A phenylalanine set among methionines juts from a helix of this target, a Bacteroidota protein of the polyketide cyclase / dehydrase and lipid transport family. A 75-residue minibinder is modelled with its two helices lying across that patch and the surface beside it.

Target: MAERSKCLAGIKMTTYESQIKSINASAEAIFNNLSDLEKLRPVVEQVHDDRIKDINITSDSIYCTIDPIGEIGVKMIETEAFKTIKFASEKSPIEFNMWIQLVEKSENDTRMKLTIKADVPLMFKMMLSEPLSKGIDILAENLSKLPY

Starting binder: NREEFRREREEAREAFRIKLSKLFRRYRSRDDDDDDDMTEEEFEYMAEFFMVIFELFMRIAEALLERFERRKRRQ

Predicted structure:
Amino acid sequence: MAERSKCLAGIKMTTYESQIKSINASAEAIFNNLSDLEKLRPVVEQVHDDRIKDINITSDSIYCTIDPIGEIGVKMIETEAFKTIKFASEKSPIEFNMWIQLVEKSENDTRMKLTIKADVPLMFKMMLSEPLSKGIDILAENLSKLPY
Amino acid sequence: NREEFRREREEAREAFRIKLSKLFRRYRSRDDDDDDDMTEEEFEYMAEFFMVIFELFMRIAEALLERFERRKRRQ
Repeated sequence: MAERSKCLAGIKMTTYESQIKSINASAEAIFNNLSDLEKLRPVVEQVHDDRIKDINITSDSIYCTIDPIGEIGVKMIETEAFKTIKFASEKSPIEFNMWIQLVEKSENDTRMKLTIKADVPLMFKMMLSEPLSKGIDILAENLSKLPY
Repeated sequence: NREEFRREREEAREAFRIKLSKLFRRYRSRDDDDDDDMTEEEFEYMAEFFMVIFELFMRIAEALLERFERRKRRQ
């Protein structure tokens, strides 16, 4: 709350959402795979970028060092079993939260949406709108393809 | 496929860089009595941060696609 007023020059809390994705799995299966970040280690290890180093993954956090930004991370701060997984930024220049929402329609049919809420400097807001919305939607699409 | 996604990633990266370039030119041309308090150094840092984050999103998405394609090959 206070961070939204941190700079009178126009930090604004902005929300970016994916489209809703359909997954042929139960909400429990999806939740169990996405709420344990160790299970995402194979994906993280396939991200090849010379700027990323010192990657540290635990069940509820991922930290790394990214040149020239420095240390950055995300930590799981809240869960609602089979419905919601929420992450918060750690040491990021921009404060953000990200969460995954699940709505089970049947044992083999679950809807998923990703949301990011971030303190974006106002002069960047318009420029970032399309790229970030597309980026989170692509991420959600590819997450929906994982084997659950 | 992966080759197509890689090409699209590179195109998206370049498009994003161009948007940042245009934003920077607008920032430089603004009246300096604007009280946003963002210095040129702070602007460049934020622009770099967003560039890195955008590229990271795309690389993570590519890694997820690779996982999916490996599964298909084994079936």

Structures and binding changes here all come from prediction, with nothing measured in the lab. Each trial makes substitutions in the parent, the best binder so far.

Would you expect D35G/L64M to destabilise the complex? The binder's loop residue D35 has no lasting target contact, while L64, on its second helix, rests against target V43, N142, L143 and L146.

Result: No, the complex is predicted to be stabilised, and this becomes the parent. M64 reaches target L139 in place of L146, while G35 stays clear of the target. A flexible methionine may suit this hydrophobic pocket, though the loop change could also contribute.

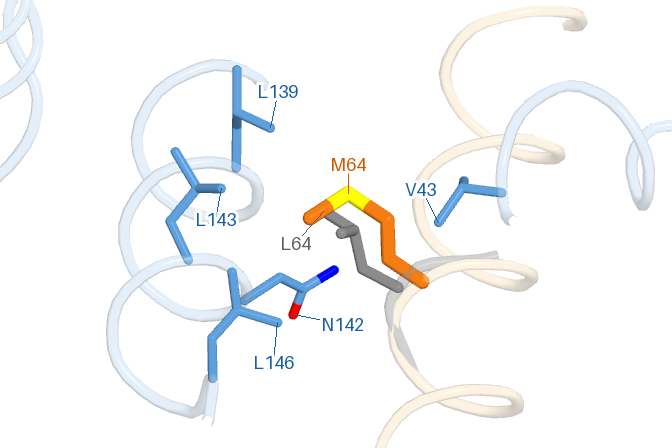
L64M beside target V43, L139, N142, L143 and L146, with the old side chain gray, the new one orange and target residues blue. These views use one predicted model apiece and draw its polar contacts as dashes; the text counts only contacts that most of the models share.

True or false: R30N is predicted to bind less tightly than the parent. The binder's R30 sits in the loop and only grazes target M123.

Result: True, predicted binding is far weaker, and the binder has no reliable placement. So faint a contact does not explain the loss.

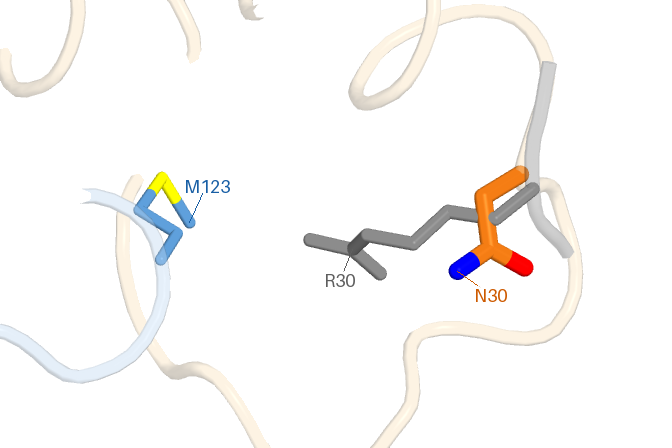
R30N near target M123.

What does E55V/R67K do to predicted binding? On the second helix, E55 forms a salt bridge with target R51, and R67 lies against target P42, V43 and Q46.

Result: Negative, and strongly so in the prediction, which settles on no clear arrangement. Valine cannot keep the salt bridge, and lysine may cover the target less well than arginine. Either could be responsible.

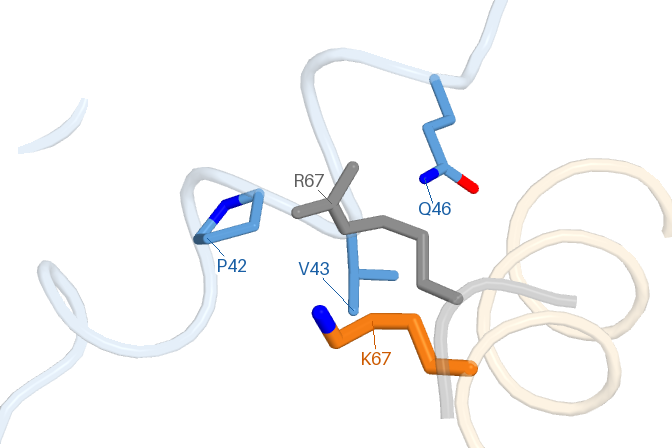
R67K with target P42, V43 and Q46.

How would you characterise the outcome of R59E? The second helix's R59 touches target V47, hydrogen bonds to the H48 backbone and forms a salt bridge with D49.

Result: Predicted binding is about unchanged, and the parent stays. E59 still touches V47 but sets its negative charge beside D49. The arginine's polar contacts may be worth little, or new contacts from binder Y45 and F49 may compensate.

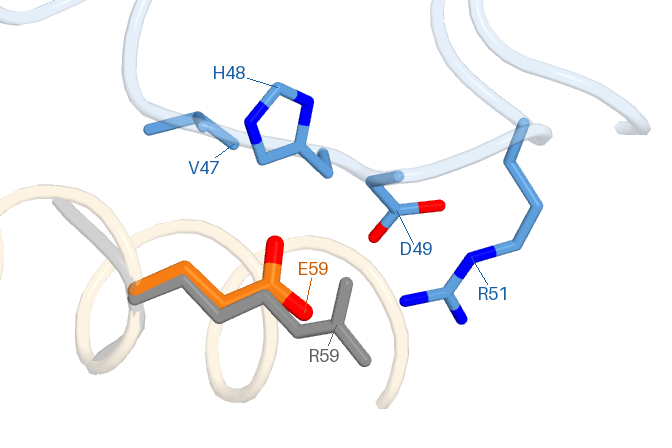
R59E among target V47, H48, D49 and R51.

Would you expect Y45H/F49L/F50M to destabilise the complex? Early in the second helix, Y45 touches target P93, F49 covers I69, P93 and I94, and F50 meets I94, F124 and L128.

Result: Yes, the model predicts severe destabilisation and cannot place the binder with confidence. Shrinking or removing these rings together probably leaves a broad hydrophobic surface poorly covered.

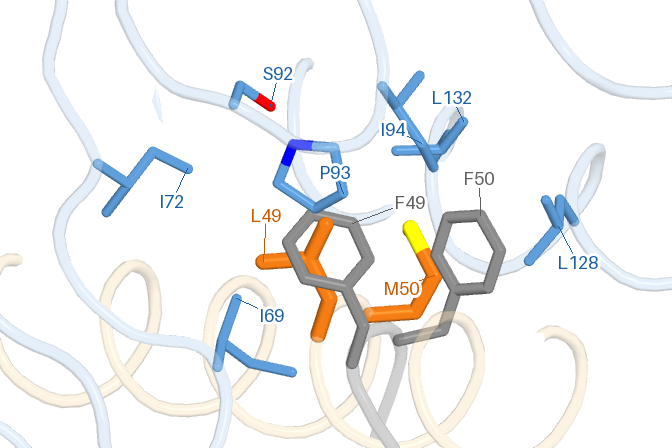
F49L/F50M with target I69, P93, I94, L128 and L132.

True or false: L23D weakens predicted binding. L23, on the first helix, nestles against target M123, F124 and M127.

Result: True, predicted binding falls sharply, and no convincing complex forms. Aspartate would have to shed water to sit among these greasy side chains, likely with nothing to offset its charge.

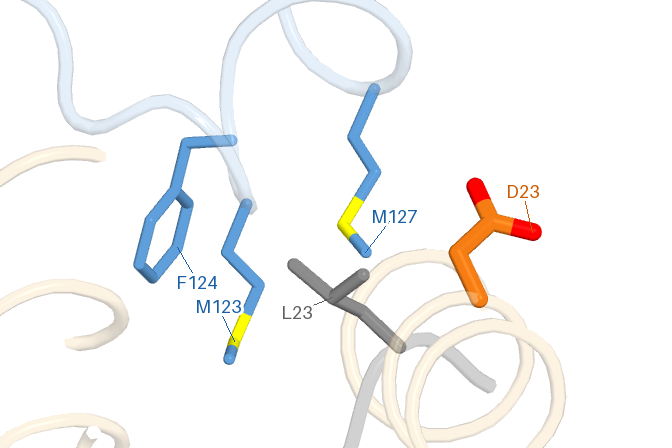
L23D facing target M123, F124 and M127.

What is the effect of A63D/F68L? Late in the second helix, A63 touches target Q46 and F68 leans on target K145.

Result: Negative, by a wide predicted margin. D63 only skims Q46 and V47, L68 still meets K145, and binder L23 loses target M127. A charge near valine could be costly, as could the loss of a ring along the lysine.

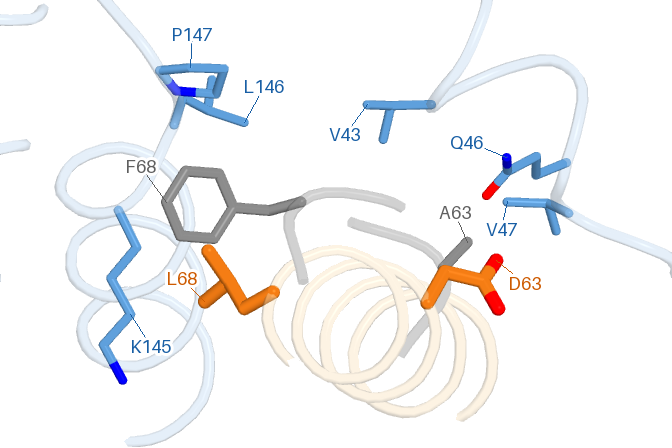
A63D/F68L with target V43, Q46, V47 and K145.

How does modelled binding fare with R59E/R67I/F68Y? In the parent, R59 contacts target V47, H48 and D49, R67 contacts P42, V43 and Q46, and F68 contacts K145.

Result: Predicted binding improves, and this is the new parent. I67 meets target P42, V43 and L146, Y68 keeps K145, and E59 sits by D49. Since R59E alone is neutral, the other substitutions probably supply the gain, plausibly through isoleucine's fit to a nonpolar patch.

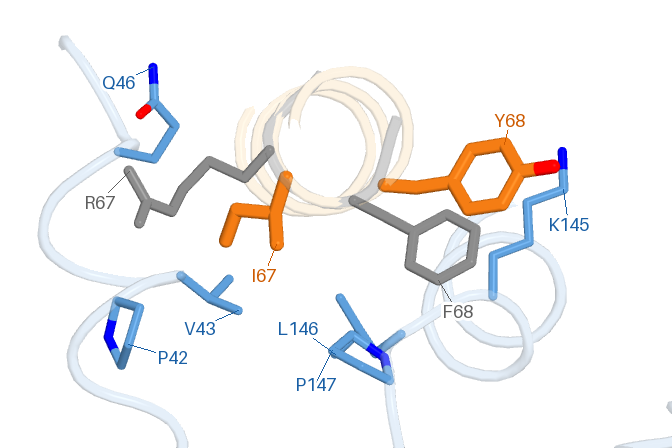
R67I/F68Y against target P42, V43, Q46, K145 and L146.

Would you expect A63I/M64N/I67M to destabilise the complex? A63 touches target Q46, M64 sits among V43, L139, N142, L143 and L146, and I67 covers P42, V43 and L146.

Result: Yes, the complex is predicted to be much less stable. I63 adds target V47, but N64 retains only N142, and M67 makes no lasting contact. The helix appears to lose its hydrophobic hold at this end.

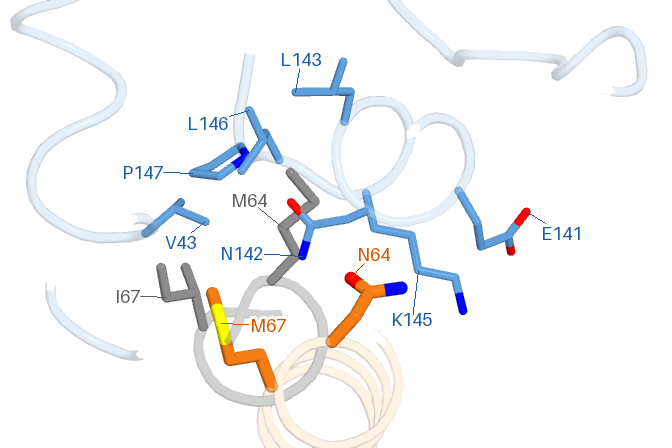
M64N/I67M near target V43, N142, L143 and L146.

True or false: F43Y/L56K/A61E is predicted to bind less tightly than the parent. Along the second helix, F43 rests on target M123 and F124, and L56 brushes I52 and I66. A61 touches target I138 and L139, and its backbone hydrogen bonds to N142.

Result: True, binding is predicted to be far weaker, with no dependable placement. Each substitution brings a polar or charged group to a largely nonpolar surface, so the blame cannot be assigned.

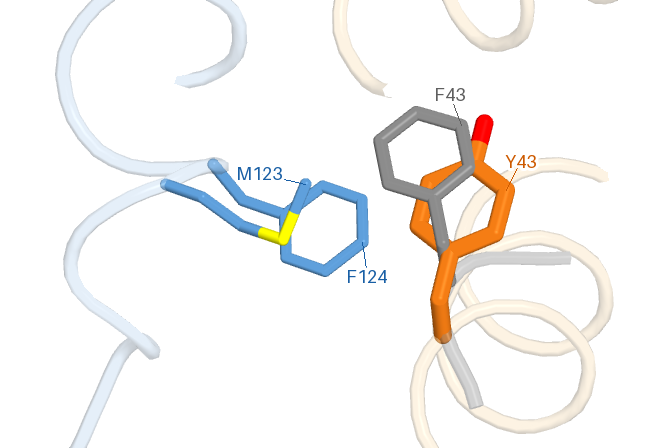
F43Y beside target M123 and F124.

How does L20Y/Y68W affect computed binding? L20, on the first helix, touches target M127, and Y68 lies along target K145.

Result: Negative, with a large predicted drop. W68 keeps K145 and adds L146, but Y20 hardly reaches M127, and binder I60 loses target L139. One or both bulkier rings may shift how the helices sit.

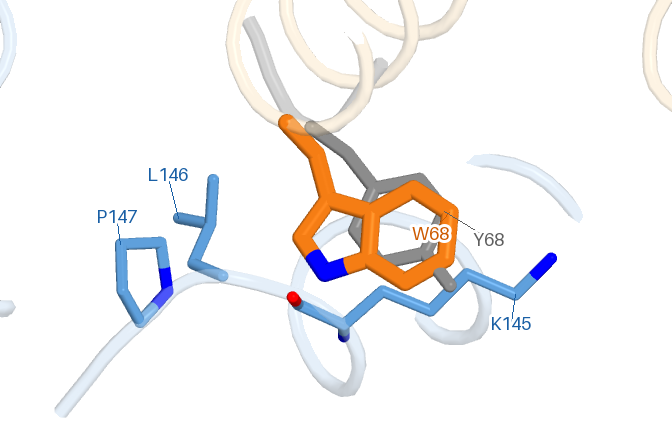
Y68W with target K145, L146 and P147.

What outcome would you expect from F54Q? F54, midway along the second helix, rests on target P131.

Result: Predicted binding is impaired. Q54 makes only glancing contact with P131. Aromatic rings pair well with proline, and a polar amide is probably a poor replacement.

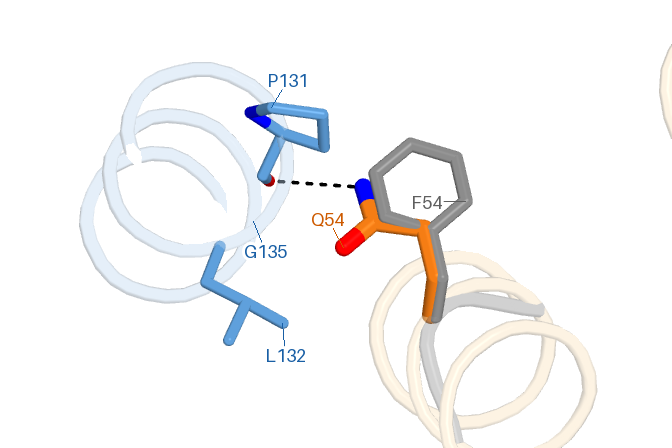
F54Q near target P131, L132 and G135.

Is F49W/L56K expected to destabilise the complex? F49 covers target I69, P93 and I94, while L56 lightly touches target I52 and I66.

Result: Yes, the modelled complex is destabilised. W49 keeps the same partners. K56 gains a salt bridge with target D49 and a hydrogen bond to the V47 backbone, but lies near positively charged R51. That repulsion, or the loss of target M127 by binder F16 and L20, may outweigh the gains.

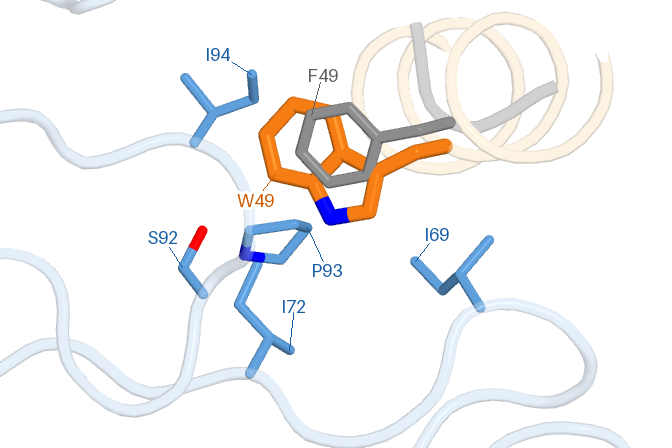
F49W against target I69, I72, S92, P93 and I94.

True or false: F43Y/F50V loosens predicted binding. F43 touches target M123 and F124, and F50 sits among target I94, P121, F124 and L128.

Result: True, predicted binding is much looser, and the binder's position becomes uncertain. Valine probably leaves a gap where the ring was, although the hydroxyl added at 43 may also hurt.

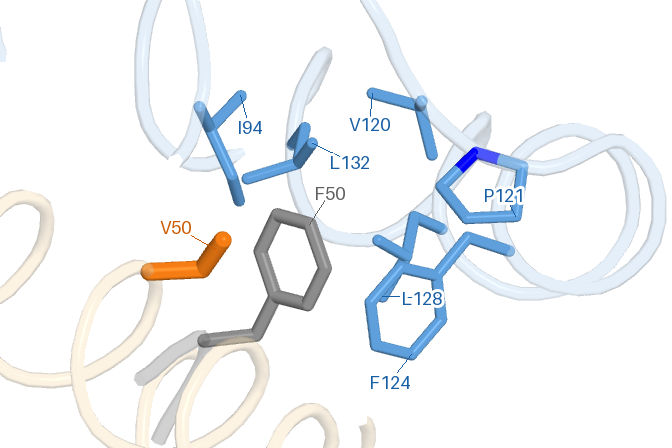
F50V with target I94, V120, P121, F124, L128 and L132.

What is the effect of F57A? F57, in the middle of the second helix, presses against target I116 and G135.

Result: Positive, with a large predicted gain, making this the parent. A57 touches target L139, and on the first helix L20 trades target M127 for L128 while K22 picks up M127. The ring may have been too bulky, so that removing it lets the binder settle more comfortably.

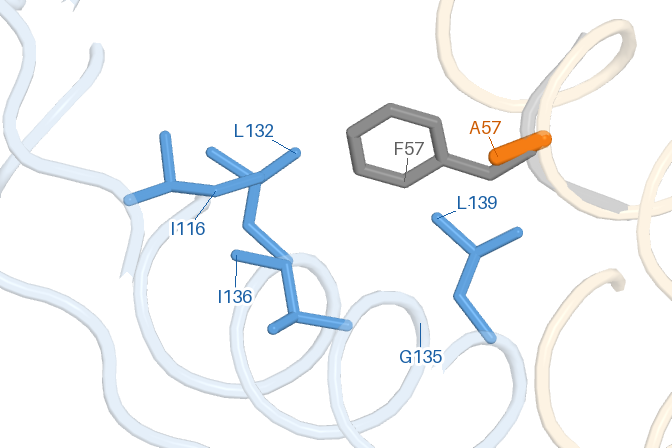
F57A among target I116, L132, G135, I136 and L139.

How would you characterise modelled binding after A12F/D34E? A12, on the first helix, just grazes target K134 and I138, and the loop's D34 has no lasting target contact.

Result: Predicted binding is impaired. F12 packs against K134 and I138, and E34 stays off the target, but binder F5, K22 and L23 lose target E141, M127 and L128 respectively. The new ring may prop the first helix away, though D34E is not tested separately.

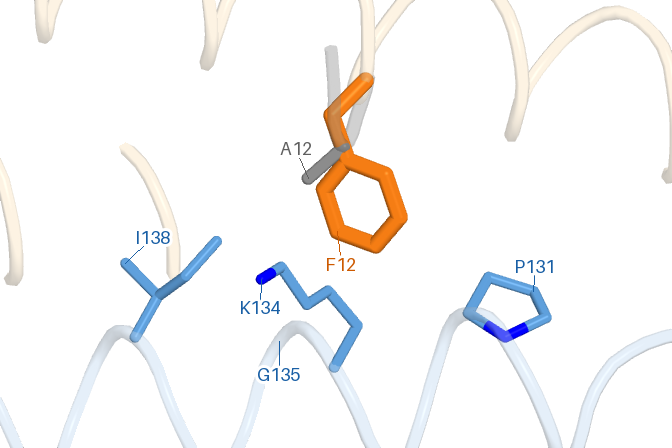
A12F beside target P131, K134, G135 and I138.

The best design overall carries D35G/F57A/R59E/L64M/R67I/F68Y. It is predicted to bind far better than the starting binder, with a confidently modelled interface.

Final binder: NREEFRREREEAREAFRIKLSKLFRRYRSRDDDDGDDMTEEEFEYMAEFFMVIFELAMEIAEAMLEIYERRKRRQ

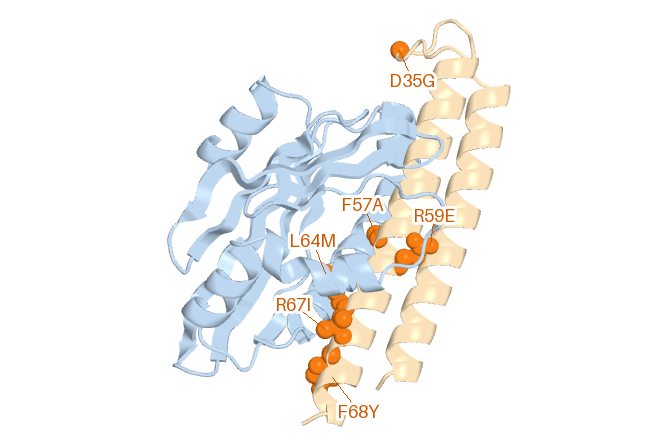
The whole final complex, with the target pale blue, the binder pale orange and side chains that differ from the start as orange spheres.

For this target, the predictions favor a largely hydrophobic binding face with side chains sized to fit. Around target F124, they favor leucine at binder position 23 and phenylalanines at 43 and 50, with F49 covering the target's I69, P93 and I94. A ring suits position 54, near target P131, while 57 does much better as alanine. Further along, the favored set is methionine at 64 and isoleucine at 67, against target V43 and L146, with tyrosine at 68 along K145. Position 59 tolerates either charge, and loop residue R30 is best kept despite its faint contact.

The predictions discourage charged or polar groups on the nonpolar patches, as well as added bulk at 12, 20, 49 and 68. Apart from the results at 23, 30, 54, 57 and 59, these preferences rest on combined substitutions and are correspondingly less certain.